# Minibinder edits against a Paenibacillus thiol-disulfide isomerase or thioredoxin

Target, a thiol-disulfide isomerase or thioredoxin from Paenibacillus (possibly a single domain): MSNLDHSILSAGSNYPLDLLGLPTESEKIRLVCAVSLSCGHCLRLMPELKMFNESSPFEFLLITNGSEEDNEVVREQLGYNFHLISFADRPFVDIGIGGTPQTYFIDTRGKVISYKAIRQVNDLLDLWKEGDEIARSRSLS

Starting binder: GEEETEKERRRRILKYKLIVIKTFFKYAKENNVDIDIEDFIYFIEIVLEKIEDGKLDDEEMIRFIERVFRKFRRFIKRKRQ

A model of the two together, with the target as the first chain:
């Protein structure tokens, strides 16, 4: 096997939450989803995120490569009620994102639980189930 | 009119892109059509490329979006058959 993605952050490693202006520790597990505002797959996904977030027990964080002003247009048009973080001045590889849309599942200590490239909202649900299974497995052992 | 800055133009283009995506997605959902994601992206990418050009005023852009949406609706109707 020789297809390692050098930008991917391994399970158990620290997620660079400080680059997002976020604390390392949190009361809630966090889903960090990165999208490009010029990516067709990202734009197709984005209308579904409002409903997904409303049903989520986790903290959902949407990272865009747009400015704060661009993010406000997104929030207005799509009716979002959750945080959008602008990551416009640095490449997404700095936060472990080699392609978009892509999501990390991060525990309360800022450690990566799992990650998934996202093509549709169901991929977020799959990531959620996989991460929850990992978390339950750790608590039962 | 007043001249539009590059930043204002980019945000206006982003606004139209989001309106198109929202509208097409809503129509498909309302008609209970499970669109293959590659077909959906095909329609969206064609529209987004025209919008990115940014040469249309608001009225022209709305008319363009309506023309593309009519084609999308015909595609959806064929899928329902």
């Amino acid at each position: 096997m020789s297809n390692l993605d050098h930008s991917i952050l391994s399970a158990g490693s620290n997620y660079p939450l400080d680059l997002l202006g976020l604390p390392t520790e949190s009361e809630k597990i966090r889903l960090v989803c990165a999208v490009s505002l010029s990516c067709g797959h990202c734009l197709r996904l984005m209308p579904e995120l409002k409903m997904f977030n409303e049903s989520s027990p986790f903290e959902f964080l949407l990272i865009t490569n747009g400015s704060e002003e661009d993010n406000e247009v997104v929030r207005e048009q799509l009716g979002y009620n959750f945080h959008l973080i602008s990551f416009a001045d640095r490449p997404f590889v700095d936060i472990g994102i080699g392609g978009t849309p892509q999501t990390y599942f991060i525990d309360t200590r800022g450690k990566v639980i799992s990650y998934k490239a996202i093509r549709q909202v169901n991929d977020l649900l799959d990531l959620w189930k996989e991460g929850d299974e990992i978390a339950r497995s750790r608590s039962l052992s | 009119g007043e001249e539009e800055t590059e930043k204002e133009r980019r945000r206006r283009i982003l606004k139209y892109k989001l309106i198109v995506i929202k509208t097409f997605f809503k129509y498909a959902k309302e008609n209970n059509v499970d669109i293959d994601i590659e077909d959906f992206i095909y329609f969206i990418e064609i529209v987004l490329e025209k919008i990115e050009d940014g040469k249309l005023d608001d009225e022209e852009m709305i008319r363009f979006i309506e023309r593309v949406f009519r084609k999308f609706r015909r595609f959806i109707k064929r899928k329902r058959q």

All structures and binding outcomes here were predicted by computer, not measured.

## The binder's third helix

In the first trial, D58N made for an unchanged binder in the prediction. Neither the binder's Asp58 nor its uncharged replacement held a steady contact with the target, so there was no evident interaction to lose. The starting design remained the current lead, the design on which each edit was made and against which it was judged.

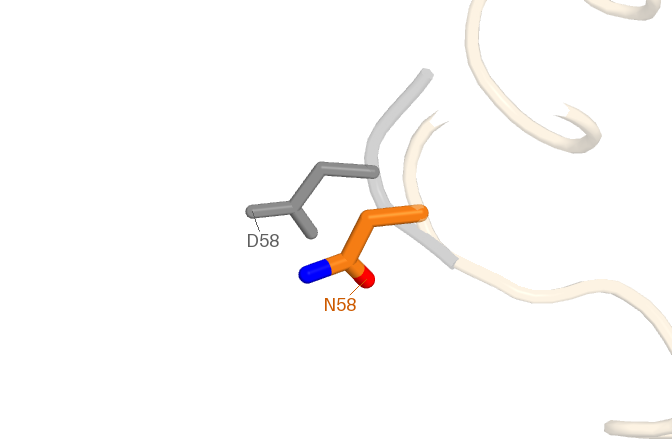
D58N, with the old side chain in gray and the new one in orange; target residues, blue in the close-ups, are too distant to appear here. These views use one predicted model apiece and draw its polar contacts as dashes; the text goes by what most predictions agree on, which may be fewer bonds.

Given F75W, the binder was predicted to bind better. Position 75 had no lasting contact with the target as either phenylalanine or tryptophan. Elsewhere, the backbone of binder Ile35 gained a hydrogen bond to target Arg44, and binder Phe40 settled against target Gly40, while binder Phe25 left target Glu48. The larger ring may have acted indirectly, by adjusting how the binder's helices sat together. This variant became the current lead.

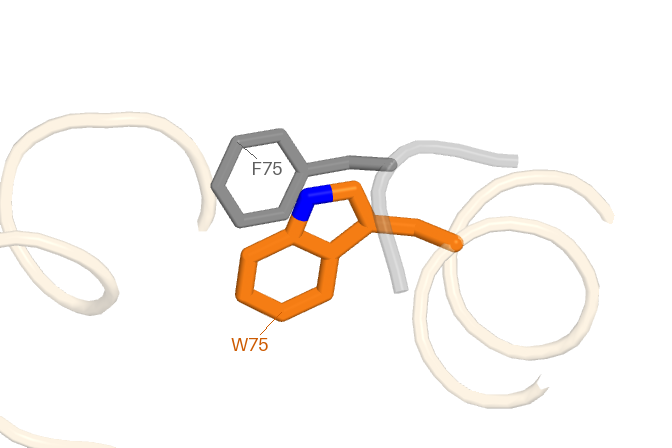
F75W, with no target residue near enough to be drawn.

## Helix 1 along the target's Glu69 to Leu78 stretch

The next trial combined L18A and I35L, and the predicted outcome was a decline. Binder Leu18 had rested against Val73, Val74, Gln77 and Leu78, a largely nonpolar patch on a target helix. Alanine reached only Gln77. In the binder's loop, Leu35 lacked the backbone hydrogen bond that Ile35 had made to target Arg44, and binder Arg11 also lost its salt bridge to target Asp70. Leaving the patch uncovered was a plausible cause, though the two edits could not be separated. Neither was kept.

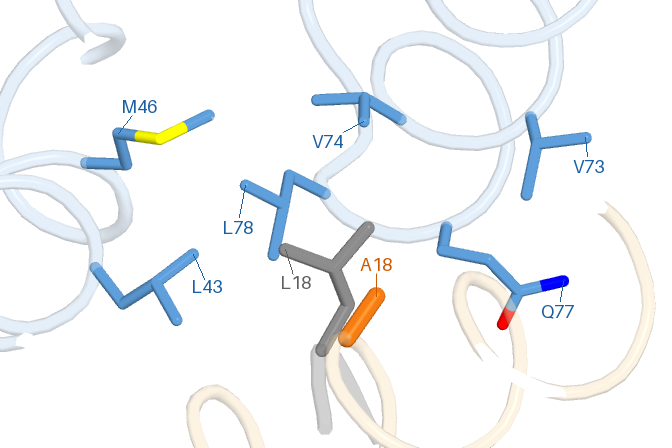
L18A among target Leu43, Met46, Val73, Val74, Gln77 and Leu78.

For this binder, K15L hindered predicted binding and was dropped. Leucine lay against target Val73 and Gln77, just as the binder's Lys15 had. Farther away, binder Phe25 and Ile41 picked up contacts with target Glu48 and His41, and binder Phe40 came off target Gly40. With the partners at position 15 unchanged, the contacts offered no clear explanation.

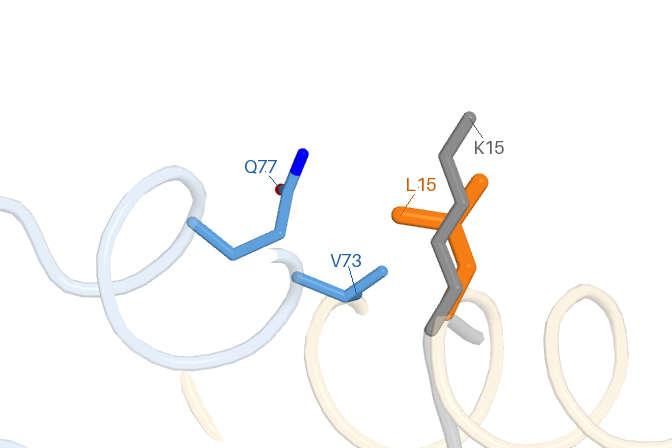
K15L beside target Val73 and Gln77.

The computed binding call for K15A was a loss. The long hydrocarbon stem of a lysine can cover a surface that alanine cannot reach, and Ala15 only grazed target Val73 and Gln77. Binder Ile19 moved onto Gln77, but binder Lys22 lost a hydrogen bond to that residue. Thinner coverage of the target helix may have contributed, and the current lead kept Lys15.

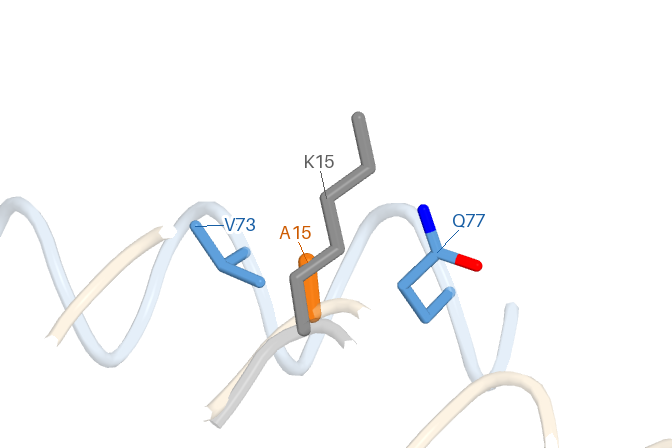
K15A next to target Val73 and Gln77.

For modelled binding to the target, L18V was detrimental. Valine retained contact with target Gln77 and Leu78 but no longer met Val73 or Val74. Since this edit came alone, it showed more directly that nonpolar character was not sufficient at binder position 18. Leucine's extra reach appeared to matter, and valine's branching near the backbone also tends to suit a helix less well. Leu18 stayed.

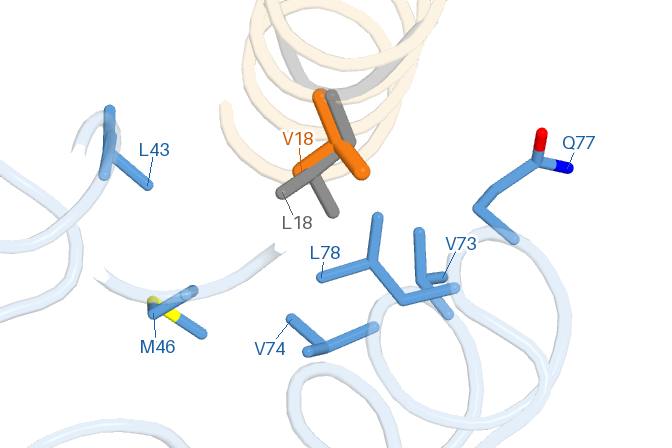
L18V with target Leu43, Met46, Val73, Val74, Gln77 and Leu78 around it.

Together, R10M and K22G made for a worse binder in the model and were set aside. Binder position 10 had no steady partner before or after. Binder Lys22 had hydrogen-bonded to target Gln77, including its backbone, whereas glycine only brushed target Leu78. Losing those bonds and placing a flexible glycine within a helix could each have been costly, although a share for R10M could not be excluded.

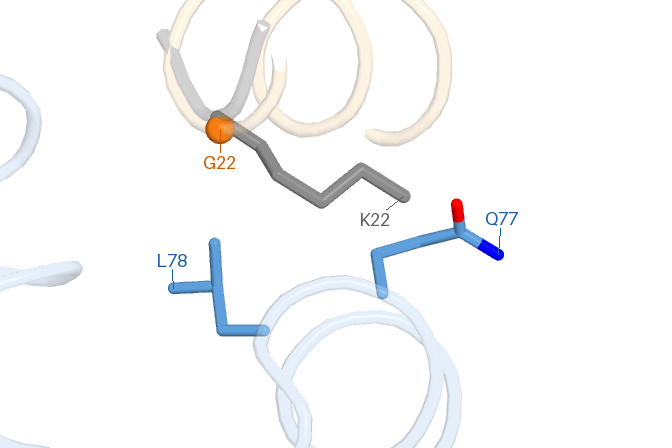
K22G near target Gln77 and Leu78.

With R10Y and L18K, the binder was expected to bind far worse. The model could no longer place it reliably, so there were no new contacts to read. Binder Arg10 had lacked a regular partner, while Leu18 had covered target Val73, Val74 and Leu78 as well as Gln77. Pushing a charge into that greasy patch was the likelier problem, though it was never tested alone. The current lead was unchanged.

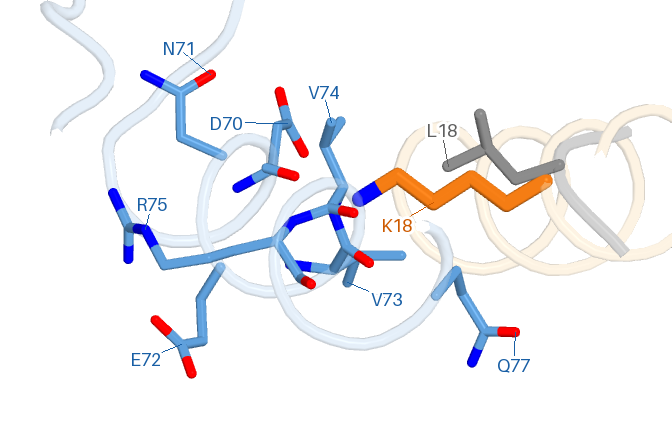
L18K, laid onto the earlier design's pose, near target Asp70, Val73, Val74 and Gln77.

The pair R11K and K22F brought a steep predicted decline, again leaving the binding pose uncertain. Binder Arg11 had lain against target Glu69 and Val73 and formed a salt bridge with Asp70. Lysine keeps the charge but lacks arginine's broad, flat hydrogen-bonding head. At binder position 22, phenylalanine could not donate the hydrogen bonds that lysine had made to target Gln77. Either edit or both may have been responsible, and both were discarded.

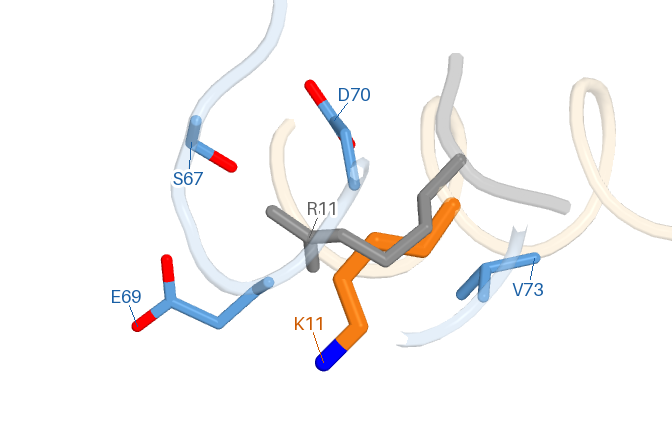
R11K beside target Ser67, Glu69, Asp70 and Val73.

Combining K15A with I35V greatly hindered predicted binding. Binder Ala15 touched target Gln77 but not Val73. Binder Val35 made only glancing contact with target Arg44, without the earlier backbone hydrogen bond, and a new salt bridge from binder Arg10 to target Asp70 did not compensate. K15A alone had cost less, which suggested that shortening the loop residue added to the damage. The pair was not carried forward.

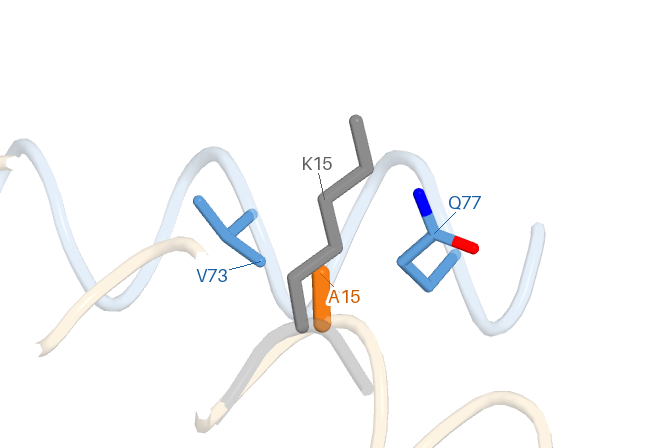
K15A alongside target Val73 and Gln77.

## Around the target's Gly40 to Glu48 helix

The predicted call for F40D was a large loss, with no dependable pose for the complex. Phe40, on the binder's second helix, had leaned on target Gly40 and Arg44. Aspartate might seem a natural partner for arginine, but it offers none of the flat nonpolar surface that can lie over a glycine and along an arginine's stem. That surface, and perhaps the ring's support of the binder's own fold, apparently counted for more. Phe40 was retained.

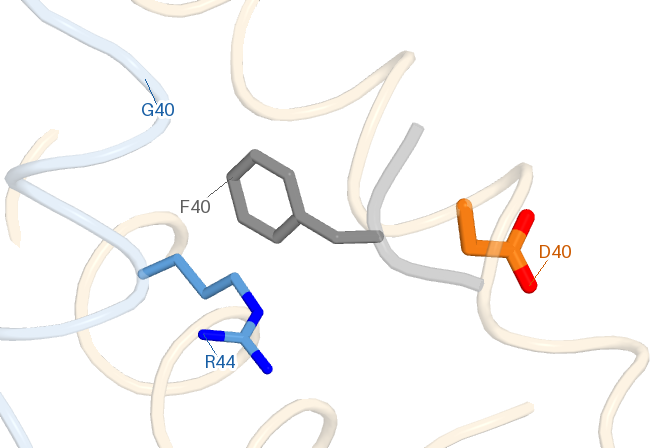
F40D, laid onto the earlier design's pose, facing target Gly40 and Arg44.

For predicted binding, F25L together with I41E was beneficial. Binder Phe25 had contacted target Arg44 and Pro47, and leucine kept only Arg44. Binder position 41 had no stable contact as either isoleucine or glutamate. A smaller residue at 25 may have fitted more easily, or the added negative charge may have suited the neighborhood of Arg44, but the contacts did not account for the gain. Both edits entered the current lead.

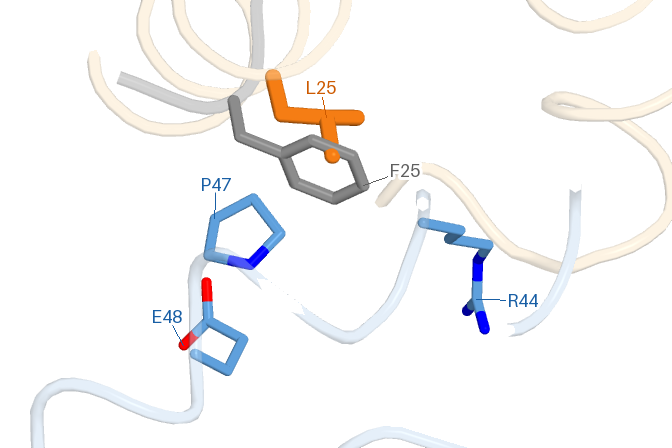
F25L beside target Arg44, Pro47 and Glu48.

## The binder's first helix and the loop after it

K22A made for a worse binder in the calculation. The hydrogen bonds from binder Lys22 to target Gln77 disappeared, and alanine merely skimmed target Pro47 and Leu78. Alanine is well suited to helices, so this single edit pointed to the missing lysine side chain more clearly than the glycine variant had. Lys22 remained.

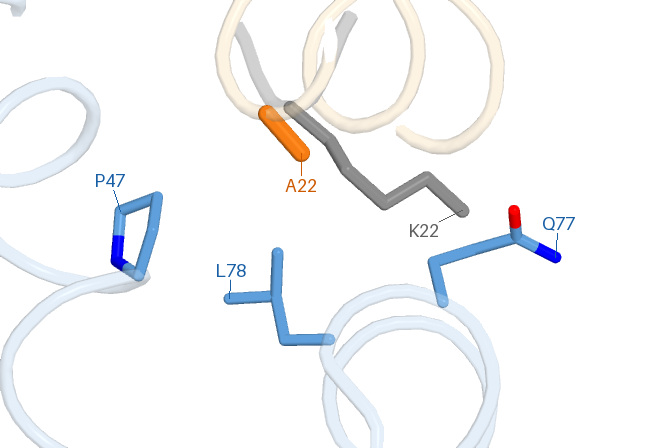
K22A near target Pro47, Gln77 and Leu78.

Given R11I and L25F, the binder was predicted to bind worse. Binder Ile11 lay against target Glu69, Asp70 and Val73 but could not form arginine's salt bridge, while the restored Phe25 contacted target Arg44 as leucine had. Binder Lys7 and Arg10 formed salt bridges to Glu69 and Asp70, and binder Lys29 lost one to target Glu48. An uncharged residue probably suited the acidic site poorly, but the trial also undid part of the previous gain, so the cause stayed ambiguous. Neither edit was adopted.

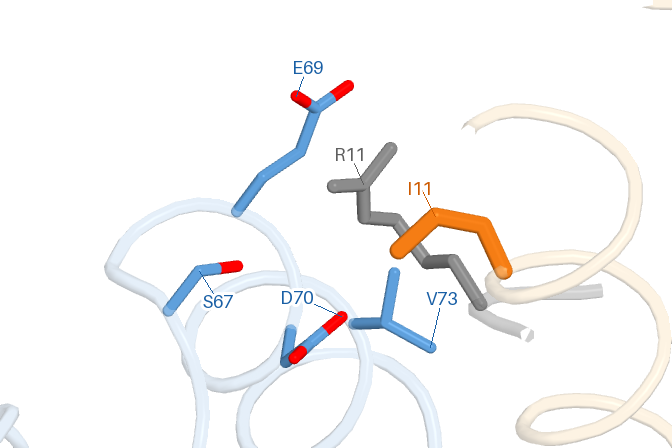
R11I next to target Ser67, Glu69, Asp70 and Val73.

The edits L14Y and K17I produced a sharp decline in predicted binding, and the model found no convincing placement for the binder. Its Leu14 had nestled against target Leu37 and Asp70, while Lys17 had only just reached target Leu37 and Leu43. Tyrosine may have been too bulky for the leucine's space, though the effect of removing the lysine was not isolated. The current lead stood.

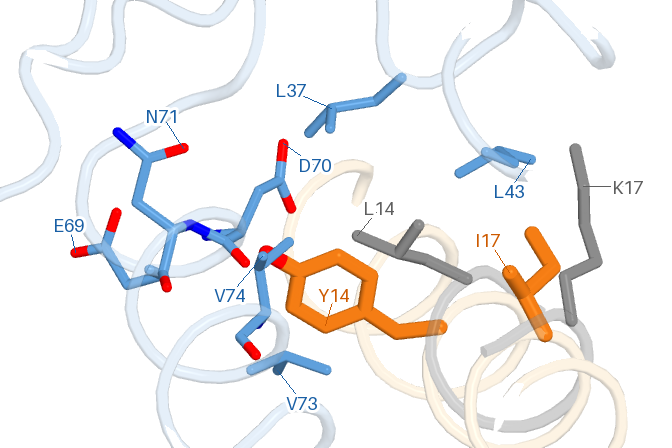
L14Y and K17I, laid onto the earlier design's pose, near target Leu37, Leu43, Asp70, Val73 and Val74.

For this binder, D36T was predicted to be binding-neutral. Aspartate and threonine at this loop position both had only marginal contact with target Arg44, so the negative charge seemed to contribute little. The edit was not taken up.

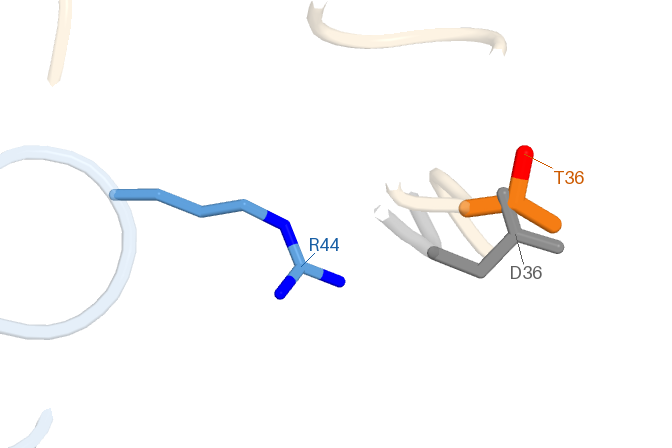
D36T near target Arg44.

When K15L was tried again, now on the lead carrying Leu25 and Glu41, the computed call was no change. Leucine once more matched lysine's contacts with target Val73 and Gln77. The same edit had been unfavorable earlier, so its effect seemed to depend on the rest of the binder. It offered no advantage in either setting, and Lys15 was kept.

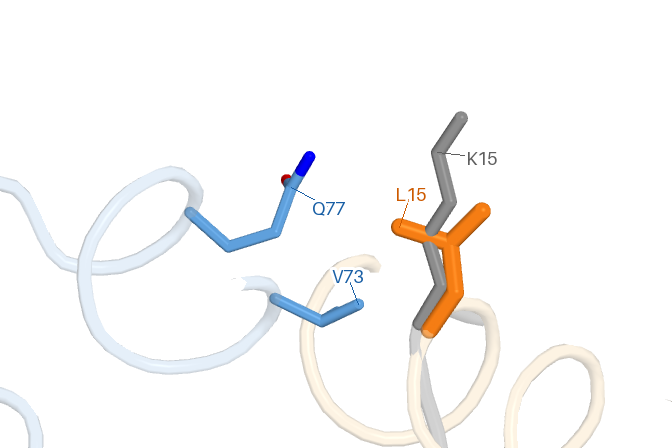
K15L against target Val73 and Gln77.

For binding to the target, I21A with I65T was predicted to be beneficial. Binder Ile21 had pressed on target Leu43 and Pro47, whereas alanine scarcely reached Leu43. Position 65, in the third helix, had no steady target contact in either form. Binder Leu14, Ile19 and Ile37 gained contacts with target Val73, Gln77 and Gly40, respectively. Meanwhile, binder Arg11 lost its salt bridge to target Asp70, and Lys22 its hydrogen bond to the Gln77 backbone. Removing bulk may have let the binder reseat, but neither edit could be credited alone. Both were carried forward.

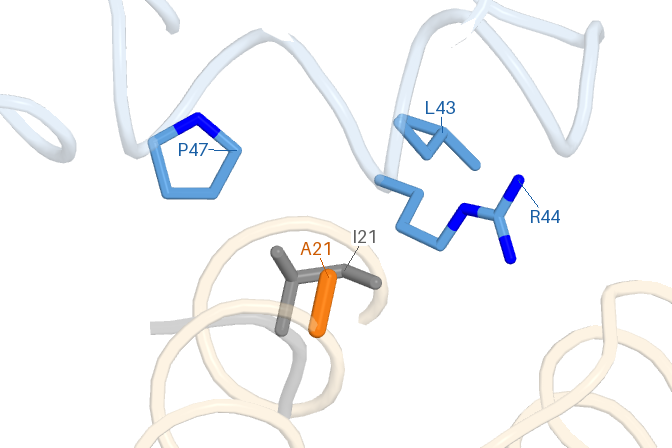
I21A beside target Leu43, Arg44 and Pro47.

## The resulting interface

The best design carried I21A, F25L, I41E, I65T and F75W. It was predicted to bind far better than the start, with a confidently modelled interface.

Final binder: GEEETEKERRRRILKYKLIVAKTFLKYAKENNVDIDIEDFEYFIEIVLEKIEDGKLDDEEMIRFTERVFRKFRRWIKRKRQ

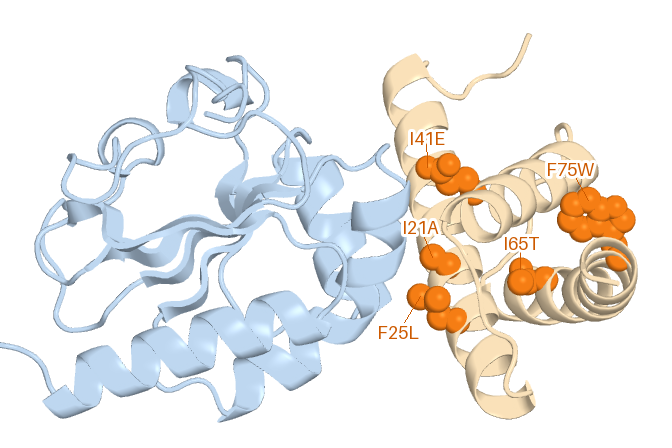
The whole final complex, with the target in pale blue, the binder in pale orange and side chains that differ from the start as orange spheres.

The predictions favored a binder whose first helix lay along the target's Glu69 to Leu78 stretch. Leucine suited binder position 18, spanning target Val73, Val74, Gln77 and Leu78, and position 14, against target Leu37, Asp70 and Val73. Long, positively charged side chains were preferred around them: Arg11 by target Glu69 and Asp70, Lys15 over Val73 and Gln77, and Lys22 by Gln77 and Leu78. Their reach may have mattered as much as their polar bonds, since Arg11 and Lys22 ended with packing contacts only.

On the target's other helix, the predictions favored nonpolar cover for Arg44 from binder Leu25, Ile37 and Phe40, with Leu25 also reaching target Pro47 and Phe40 reaching target Leu43. In the final model, binder Glu41 touched target Gly40, and binder Ile19 and Asp58 met target Gln77, the latter through a hydrogen bond.

The predictions argued against shortening binder residues 15, 18 or 22 and against replacing Phe40 with aspartate. With less certainty, because the edits came in pairs, they also disfavored a charge at 18, a bulky ring at 14 or 22, and replacing Arg11 or Ile35. More bulk was not always preferred: the favored design had smaller residues at 21 and 25, while its larger ring at 75 made no steady contact with the target.